The target is an LppA family lipoprotein from Oerskovia jenensis, or possibly one domain of it: MNTVFRRSVALVTGLLVAGLATGCATERSVDSMQDVKVVAEQGEELLAEVRTAIDQAVGPVTWDEMDASHFTETGEKVDGFRLARYTSANWVVQEPLIADPDRWTAALQATEATLQDHGYSTDTQILGTDKHAVVVWHDDTGRSIELGSSKATVLYFESGPQLGDPVDQ

The starting binder is a 118-residue nanobody: QVQLVESGGGLVQAGGSLRLSCAASGSTFSTYPIGWYRQAPGKQRDFLAVISDDGDTNYADSVKGRFTISRDNAKNTAYLQMNSLKVEDTAVYYCAAIEMDYKIRYYWGQGTQVTVSS

Co-folded model of the target and the binder:
């Protein structure tokens, strides 16, 4: 979904933040958008790094690839391009890491450390509770990594709106 | 499969209050956490609040203390009470049911417009 700055830490210069970051909302900008196919490849590389980091942090687990990846047109058009998004497969571990708080904390920390190296926000969104949660990391372009745990543990990448095909088809 | 419809949006003056409803069709509403989100023009969709199937809640810092999420599982409905509204709360508001047991999947409503005038 959205990278919402968990602390709403703002730059002091209001107009910079208006372009900006004083508020909770991340602006969509066509200048920050890339070819959705390139973003998809970058997302898959990042997912593999995160799976490796989690394996190292919590001990090796088995990741099953579920629900095929796909591209979706958003219906929006910007600056001569149709916008599209990429959604990865769900990468699933058939055990609820959240049921063991130490393992869940280790998975979250490994994920966050990996994502910081790729420009993802240190502010996170937690959807749910300490027993059933999805944790969401965003970058400034609307890309997200989601790691959830309830009855299974699930990791996936979502690109947000990116550049698809030119409008002139 | 769950389907959601938001209602209760409209025009309100700054400092005012508004209550949004998220009505679900489907017998499985009570099993989903329900989230509220908003999207202003030219901005990405923002998380606001979530309520678990057990009734526990989490809020974005930007709305904590002003917004309250609740649910009534007998009516298959979730609510967002919005108080002390500001012009910057102007957006389309969406609810979502969140599947998280064995996969992550969001079921979105169509959205309802909220406009806060100064």

The site centers on target strands carrying Val134, Glu146, Val154 and Tyr156, with loops around Leu127 and Lys151 alongside. The nanobody's third binding loop, CDR3, lies against this surface, supported by CDR2 and the framework. Numbering is sequential along each chain and follows no antibody scheme.

All structures here are models, and their effects on binding are computed rather than measured. Each variant is compared with the parent, the best design so far. Swapped residues are always the nanobody's, and their contact partners are the target's.

The first variant is Asp101→Glu/Tyr102→Ile. Asp101 hydrogen-bonds to Ser150 and forms a salt bridge with Lys151, against which Tyr102 also rests. Predicted affinity falls. Glu101 keeps the bridge but loses the Ser150 bond, and Ile102 only grazes the target. The nanobody also shifts and sheds framework contacts, which may contribute to the loss.

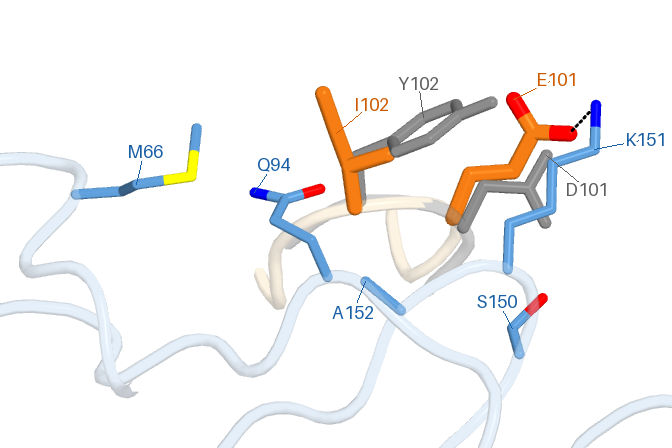
Asp101→Glu/Tyr102→Ile near target Ser150 and Lys151, with old side chains gray, new ones orange and target residues blue. Each close-up shows one of several predicted models, with close polar atoms joined by dashes; the description keeps to bonds found in a majority of the models.

Asn58→Ala/Asp101→Glu pairs the same glutamate with a swap where asparagine brushes Ile126. This variant is predicted to bind far worse. Ala58 remains marginal, the Ser150 bond goes, and binder Lys43 loses its salt bridge to Glu27. Suspicion falls on the shared Glu101, though neither variant isolates it.

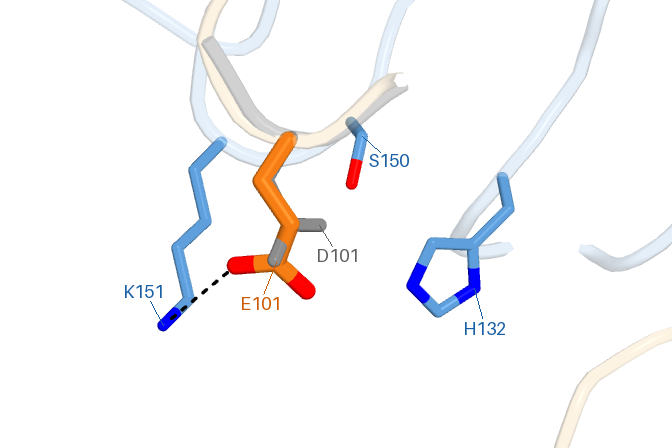
Asp101→Glu beside target His132, Ser150 and Lys151.

In Pro33→Asp/Tyr106→Trp, the proline has no steady partner, while the tyrosine touches Leu127 and hydrogen-bonds to Glu146. The pair is predicted to strengthen binding and becomes the parent. Asp33 hydrogen-bonds to His132, and Trp106 keeps a bond to Glu146 while reaching Leu16 and Ile126. Both the added polar contact and the broader ring plausibly help.

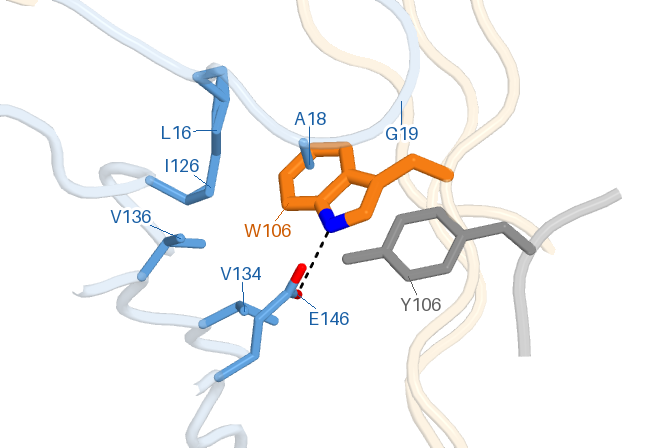
Tyr106→Trp among target Leu16, Ile126 and Glu146.

Next comes Asp33→Glu/Val50→Glu/Asn58→Thr/Lys103→Asn. Asp33 bonds to His132, Val50 and Asn58 meet Gly128, and Lys103 skims Asp67. A large predicted loss follows. The model finds no reliable pose, so the new contacts are unknown, but burying a charge in place of Val50 is one possible cause.

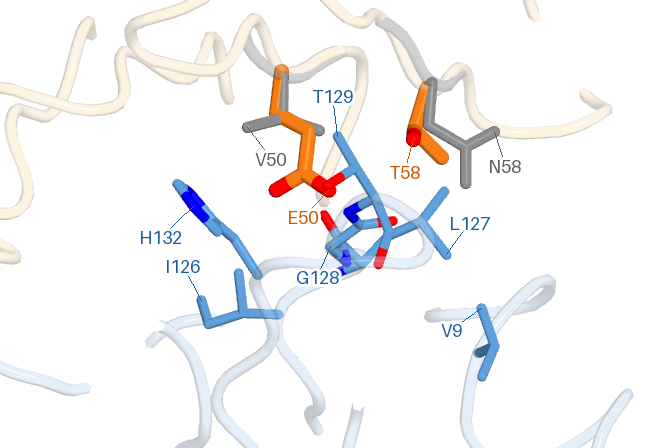
Val50→Glu/Asn58→Thr laid onto the parent's pose, near target Leu127, Gly128 and Thr129.

Asp53→His/Lys103→Ile replaces residues in slight contact, the first with His132 and the second with Asp67, Asn90 and Val154. Predicted affinity falls sharply. Yet His53 now lies against His132, and Ile103 against Asn90. Binder Trp106 loses Ile126 as the pose shifts, but the contacts do not explain so large a drop.

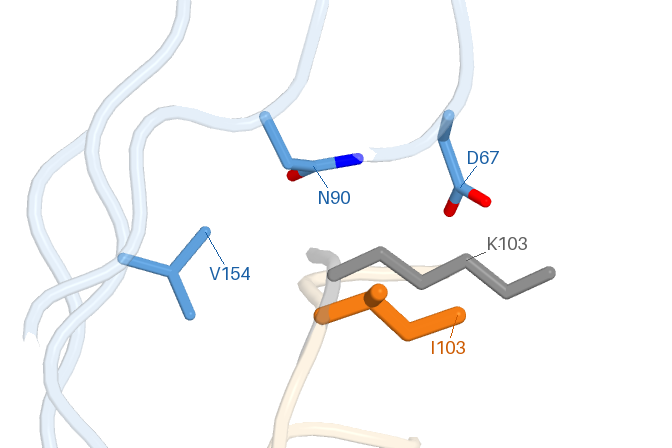
Lys103→Ile near target Asp67, Asn90 and Val154.

With Met100→Leu/Lys103→Arg, that lysine changes alongside a methionine nestled against His132, Val134 and Ser150. Predicted binding is essentially unchanged, and the parent stays. Leu100 keeps those partners and adds Ala133 and Gly148, while Arg103 forms a salt bridge with Asp67. Contacts lost by binder Asp101 and Trp106 may offset these additions.

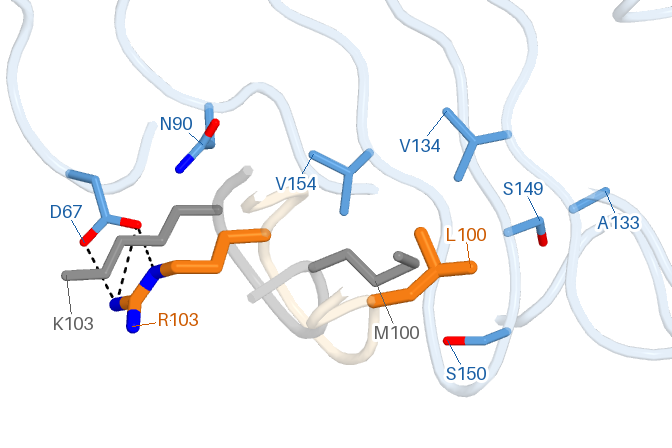
Met100→Leu/Lys103→Arg with target Asp67, Val134 and Ser150.

Asp56→Phe/Asn58→Leu/Asp101→Tyr/Lys103→Gln involves the contact with Thr129, a hydrogen bond to the Gly128 backbone, the Lys151 salt bridge and the light touch on Asp67, respectively. The combination is expected to hurt greatly. No dependable pose emerges, so blaming the removal of several polar groups is only a guess.

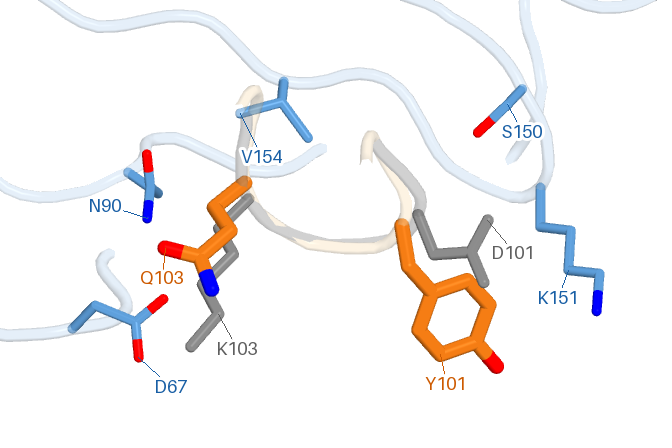
Asp101→Tyr/Lys103→Gln near target Asp67, Ser150 and Lys151.

In Asp33→Ser/Tyr59→Ile, the aspartate bonds to His132 and the tyrosine just reaches Leu127. The swaps are predicted to weaken binding. Neither new residue holds a steady contact. Since Tyr59 touches so little, the lost His132 bond is the likelier cause, serine perhaps being too short to make it.

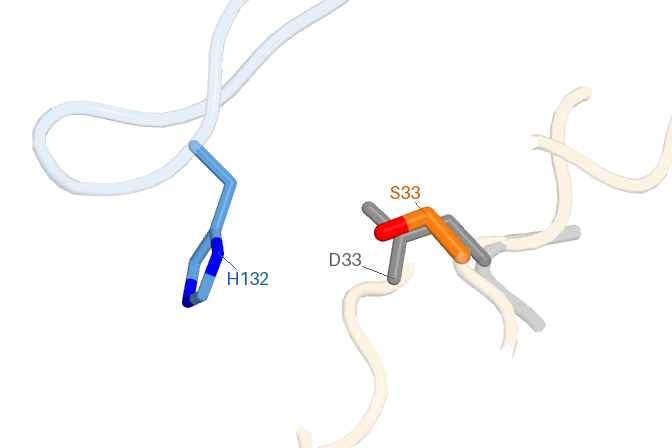
Asp33→Ser beside target His132.

Ile98→Val/Met100→Leu trims an isoleucine with no stable partner and again replaces the methionine at His132, Val134 and Ser150. Predicted affinity rises, and both swaps are carried forward. Val98 meets Leu127 and Leu100 adds Gly148, suggesting a better fit for compact hydrophobic side chains. Leu100 brings no net change when paired with Arg103, which hints at a role for Val98 without proving it. Binder Asp101 loses its Ser150 bond here, so that bond seems dispensable.

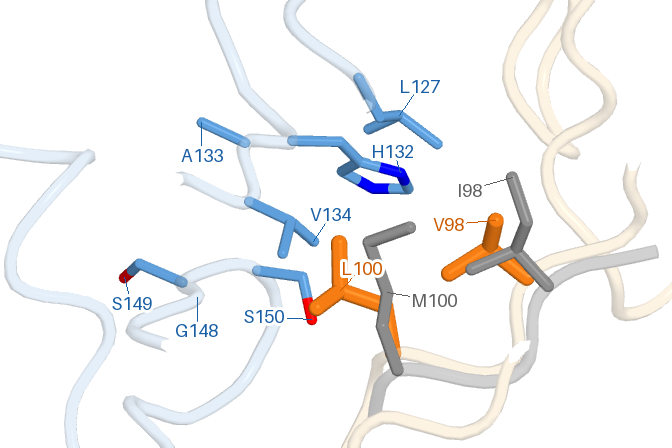
Ile98→Val/Met100→Leu among target Leu127, His132, Val134 and Gly148.

In Asp33→Glu/Asp101→Glu/Tyr102→Phe/Ile104→Leu, the aspartates engage His132 and Lys151, Tyr102 touches Ala152, and Ile104 sits among Val134, Glu146, Leu147, Val154 and Tyr156. The variant is predicted to bind much worse, and no trustworthy pose is available to explain why. Each swap preserves general chemistry, so length and shape probably matter at one or more of these positions.

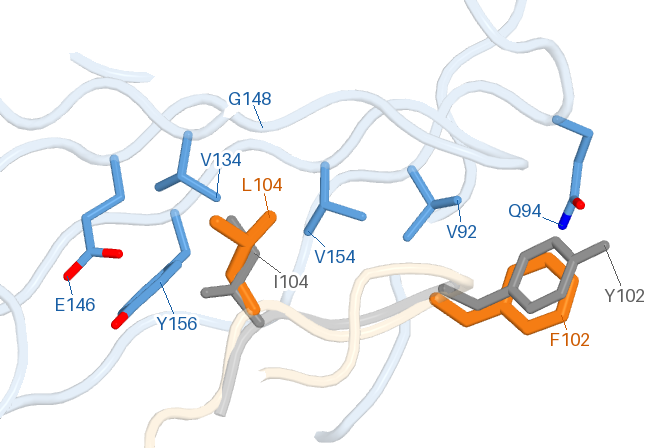
Tyr102→Phe/Ile104→Leu near target Val92, Val134, Val154 and Tyr156.

Ser52→Asp/Asp53→Ser/Asp54→Glu/Lys103→Arg mostly changes CDR2. Ser52 rests on His132, while the other three touch little or nothing. The result is a predicted gain and a new parent. Asp52 keeps His132 and hydrogen-bonds to Thr129, whose hydroxyl is a natural partner for a carboxylate. The others stay peripheral, making this bond a plausible reason, although the four effects cannot be separated.

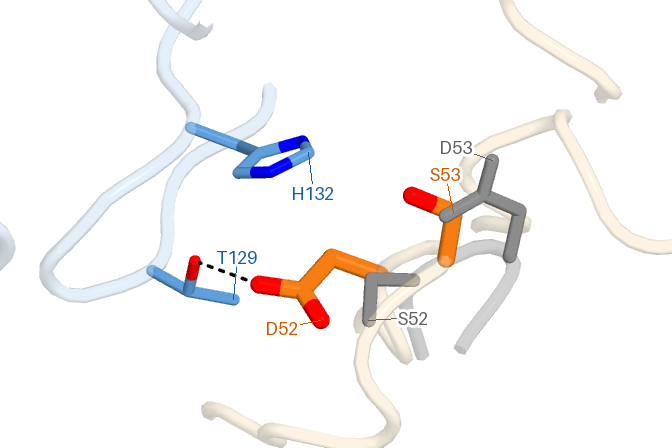
Ser52→Asp/Asp53→Ser beside target Thr129 and His132.

Ser53→Val/Asp56→Glu/Tyr102→Ser/Trp106→Ser spans two loops. Ser53 grazes His132, Asp56 meets Thr129, Tyr102 meets Ala152, and Trp106 covers Gln125, Ile126 and Val134 while bonding to Glu146. Predicted affinity falls steeply. Val53 stays marginal, Glu56 brings its negative charge near Asp130, Ser102 makes only glancing contacts, and Ser106 has no steady partner. Both the missing rings and the repulsion could contribute.

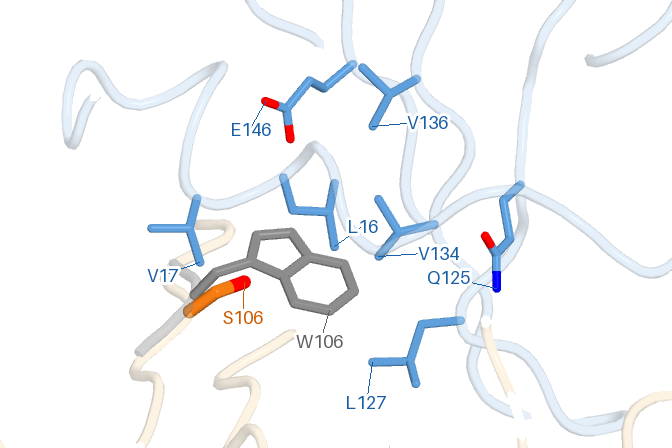
Trp106→Ser near target Gln125, Val134 and Glu146.

Asp52→Trp/Ile104→Met changes the partner of Thr129 and the isoleucine seated on the target's strands. These swaps are predicted to weaken binding greatly. The pose is too uncertain to read, though tryptophan may be too bulky here, or flexible methionine may fit less snugly than branched isoleucine.

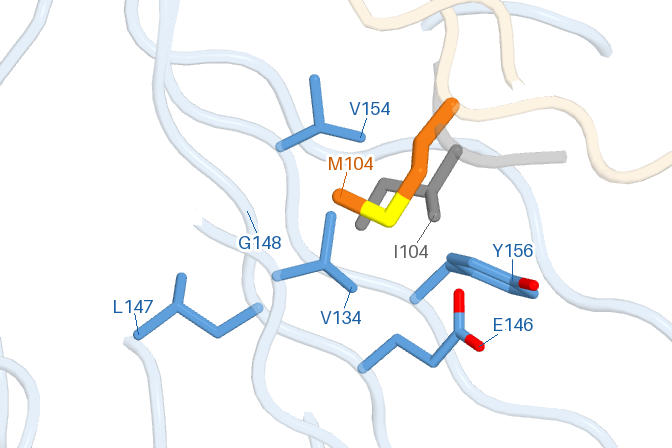
Ile104→Met among target Val134, Leu147, Val154 and Tyr156.

Tyr102→Gly/Trp106→Tyr replaces the ring beside Ala152 and the tryptophan lying across Gln125, Ile126 and Val134. The predicted loss is large. Tyr106 still bonds to Glu146 but lacks the tryptophan's packing, suggesting that the bond alone is not enough. Gly102 hardly reaches the target and may also loosen the loop.

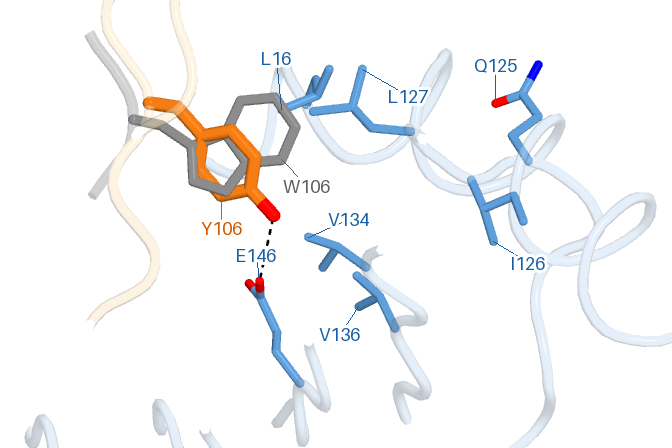
Trp106→Tyr with target Gln125, Ile126, Val134 and Glu146.

In Asp56→Arg/Leu100→Tyr, the aspartate touches Thr129, while the leucine fits among His132, Ala133, Val134 and Gly148, its backbone bonded to Ser150. This pair is expected to hurt badly. Arg56 keeps Thr129 but now lies against Lys131, another positive residue. Tyr100 loses Gly148 and the Ser150 bond as the pose shifts, perhaps because its ring is too large for the space.

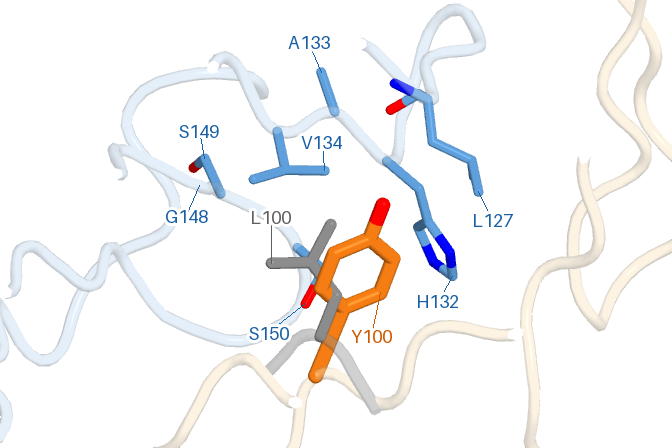
Leu100→Tyr among target His132, Val134, Gly148 and Ser150.

Asp33→Ser/Asp52→Phe/Ser53→Val/Asp101→Ile replaces the aspartates bonded to His132 and Thr129, plus two residues that touch only lightly in this parent. Predicted affinity falls. Phe52 spreads over Ile126, Gly128, Thr129 and His132, and Val53 meets His132, but Ser33 has no stable partner and Ile101 stays marginal. The added packing apparently does not make up for the lost hydrogen bonds.

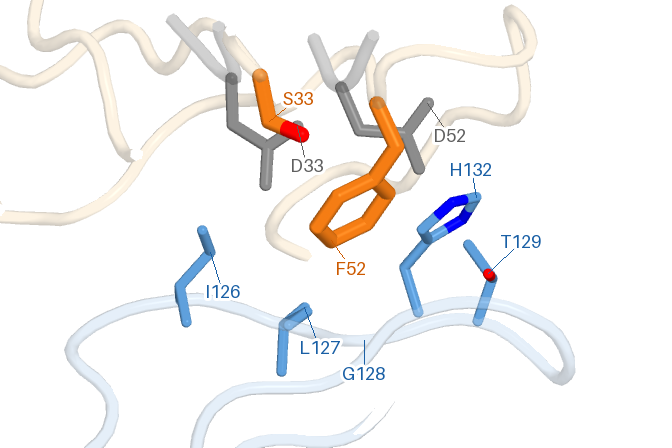
Asp33→Ser/Asp52→Phe near target Ile126, Thr129 and His132.

The best design overall carries Pro33→Asp/Ser52→Asp/Asp53→Ser/Asp54→Glu/Ile98→Val/Met100→Leu/Lys103→Arg/Tyr106→Trp. It has a confidently modelled interface and is predicted to bind far better than the start: QVQLVESGGGLVQAGGSLRLSCAASGSTFSTYDIGWYRQAPGKQRDFLAVIDSEGDTNYADSVKGRFTISRDNAKNTAYLQMNSLKVEDTAVYYCAAVELDYRIRWYWGQGTQVTVSS

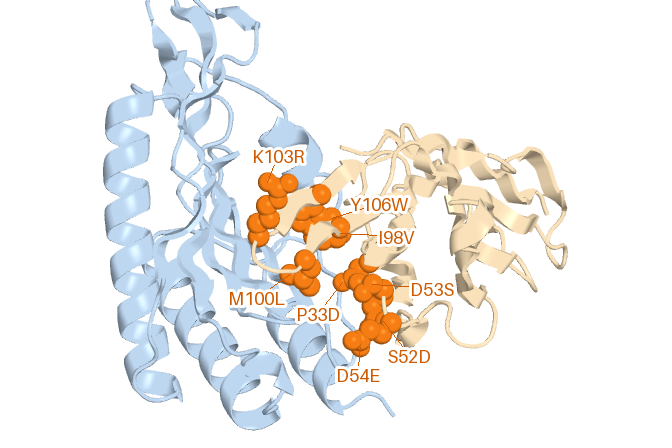
The final complex, with the target pale blue, the binder pale orange and the side chains that differ from the start as orange spheres.

Against this target, the predictions favor a closely fitted hydrophobic CDR3. Binder Val98 rests on target Leu127, Leu100 fits between His132 and Gly148, and Ile104 sits over Val134, Val154 and Tyr156. Position 106 does best with tryptophan, which combines broad packing with a bond to Glu146. Around this core, the favored side chains are short acids at binder positions 33 and 52, bonded to target His132 and Thr129. Binder Tyr37, Phe47, Val50 and Asn58 support the target stretch from Ile126 to Thr129, and position 103 accepts lysine or arginine.

Because the swaps always come in groups, the warnings for single positions are inferences. The predictions disfavor lengthening the binder's aspartates at 33, 56 or 101, charging position 50, placing large rings at 52 or 100, reshaping Ile104, and shrinking Tyr102 or Trp106.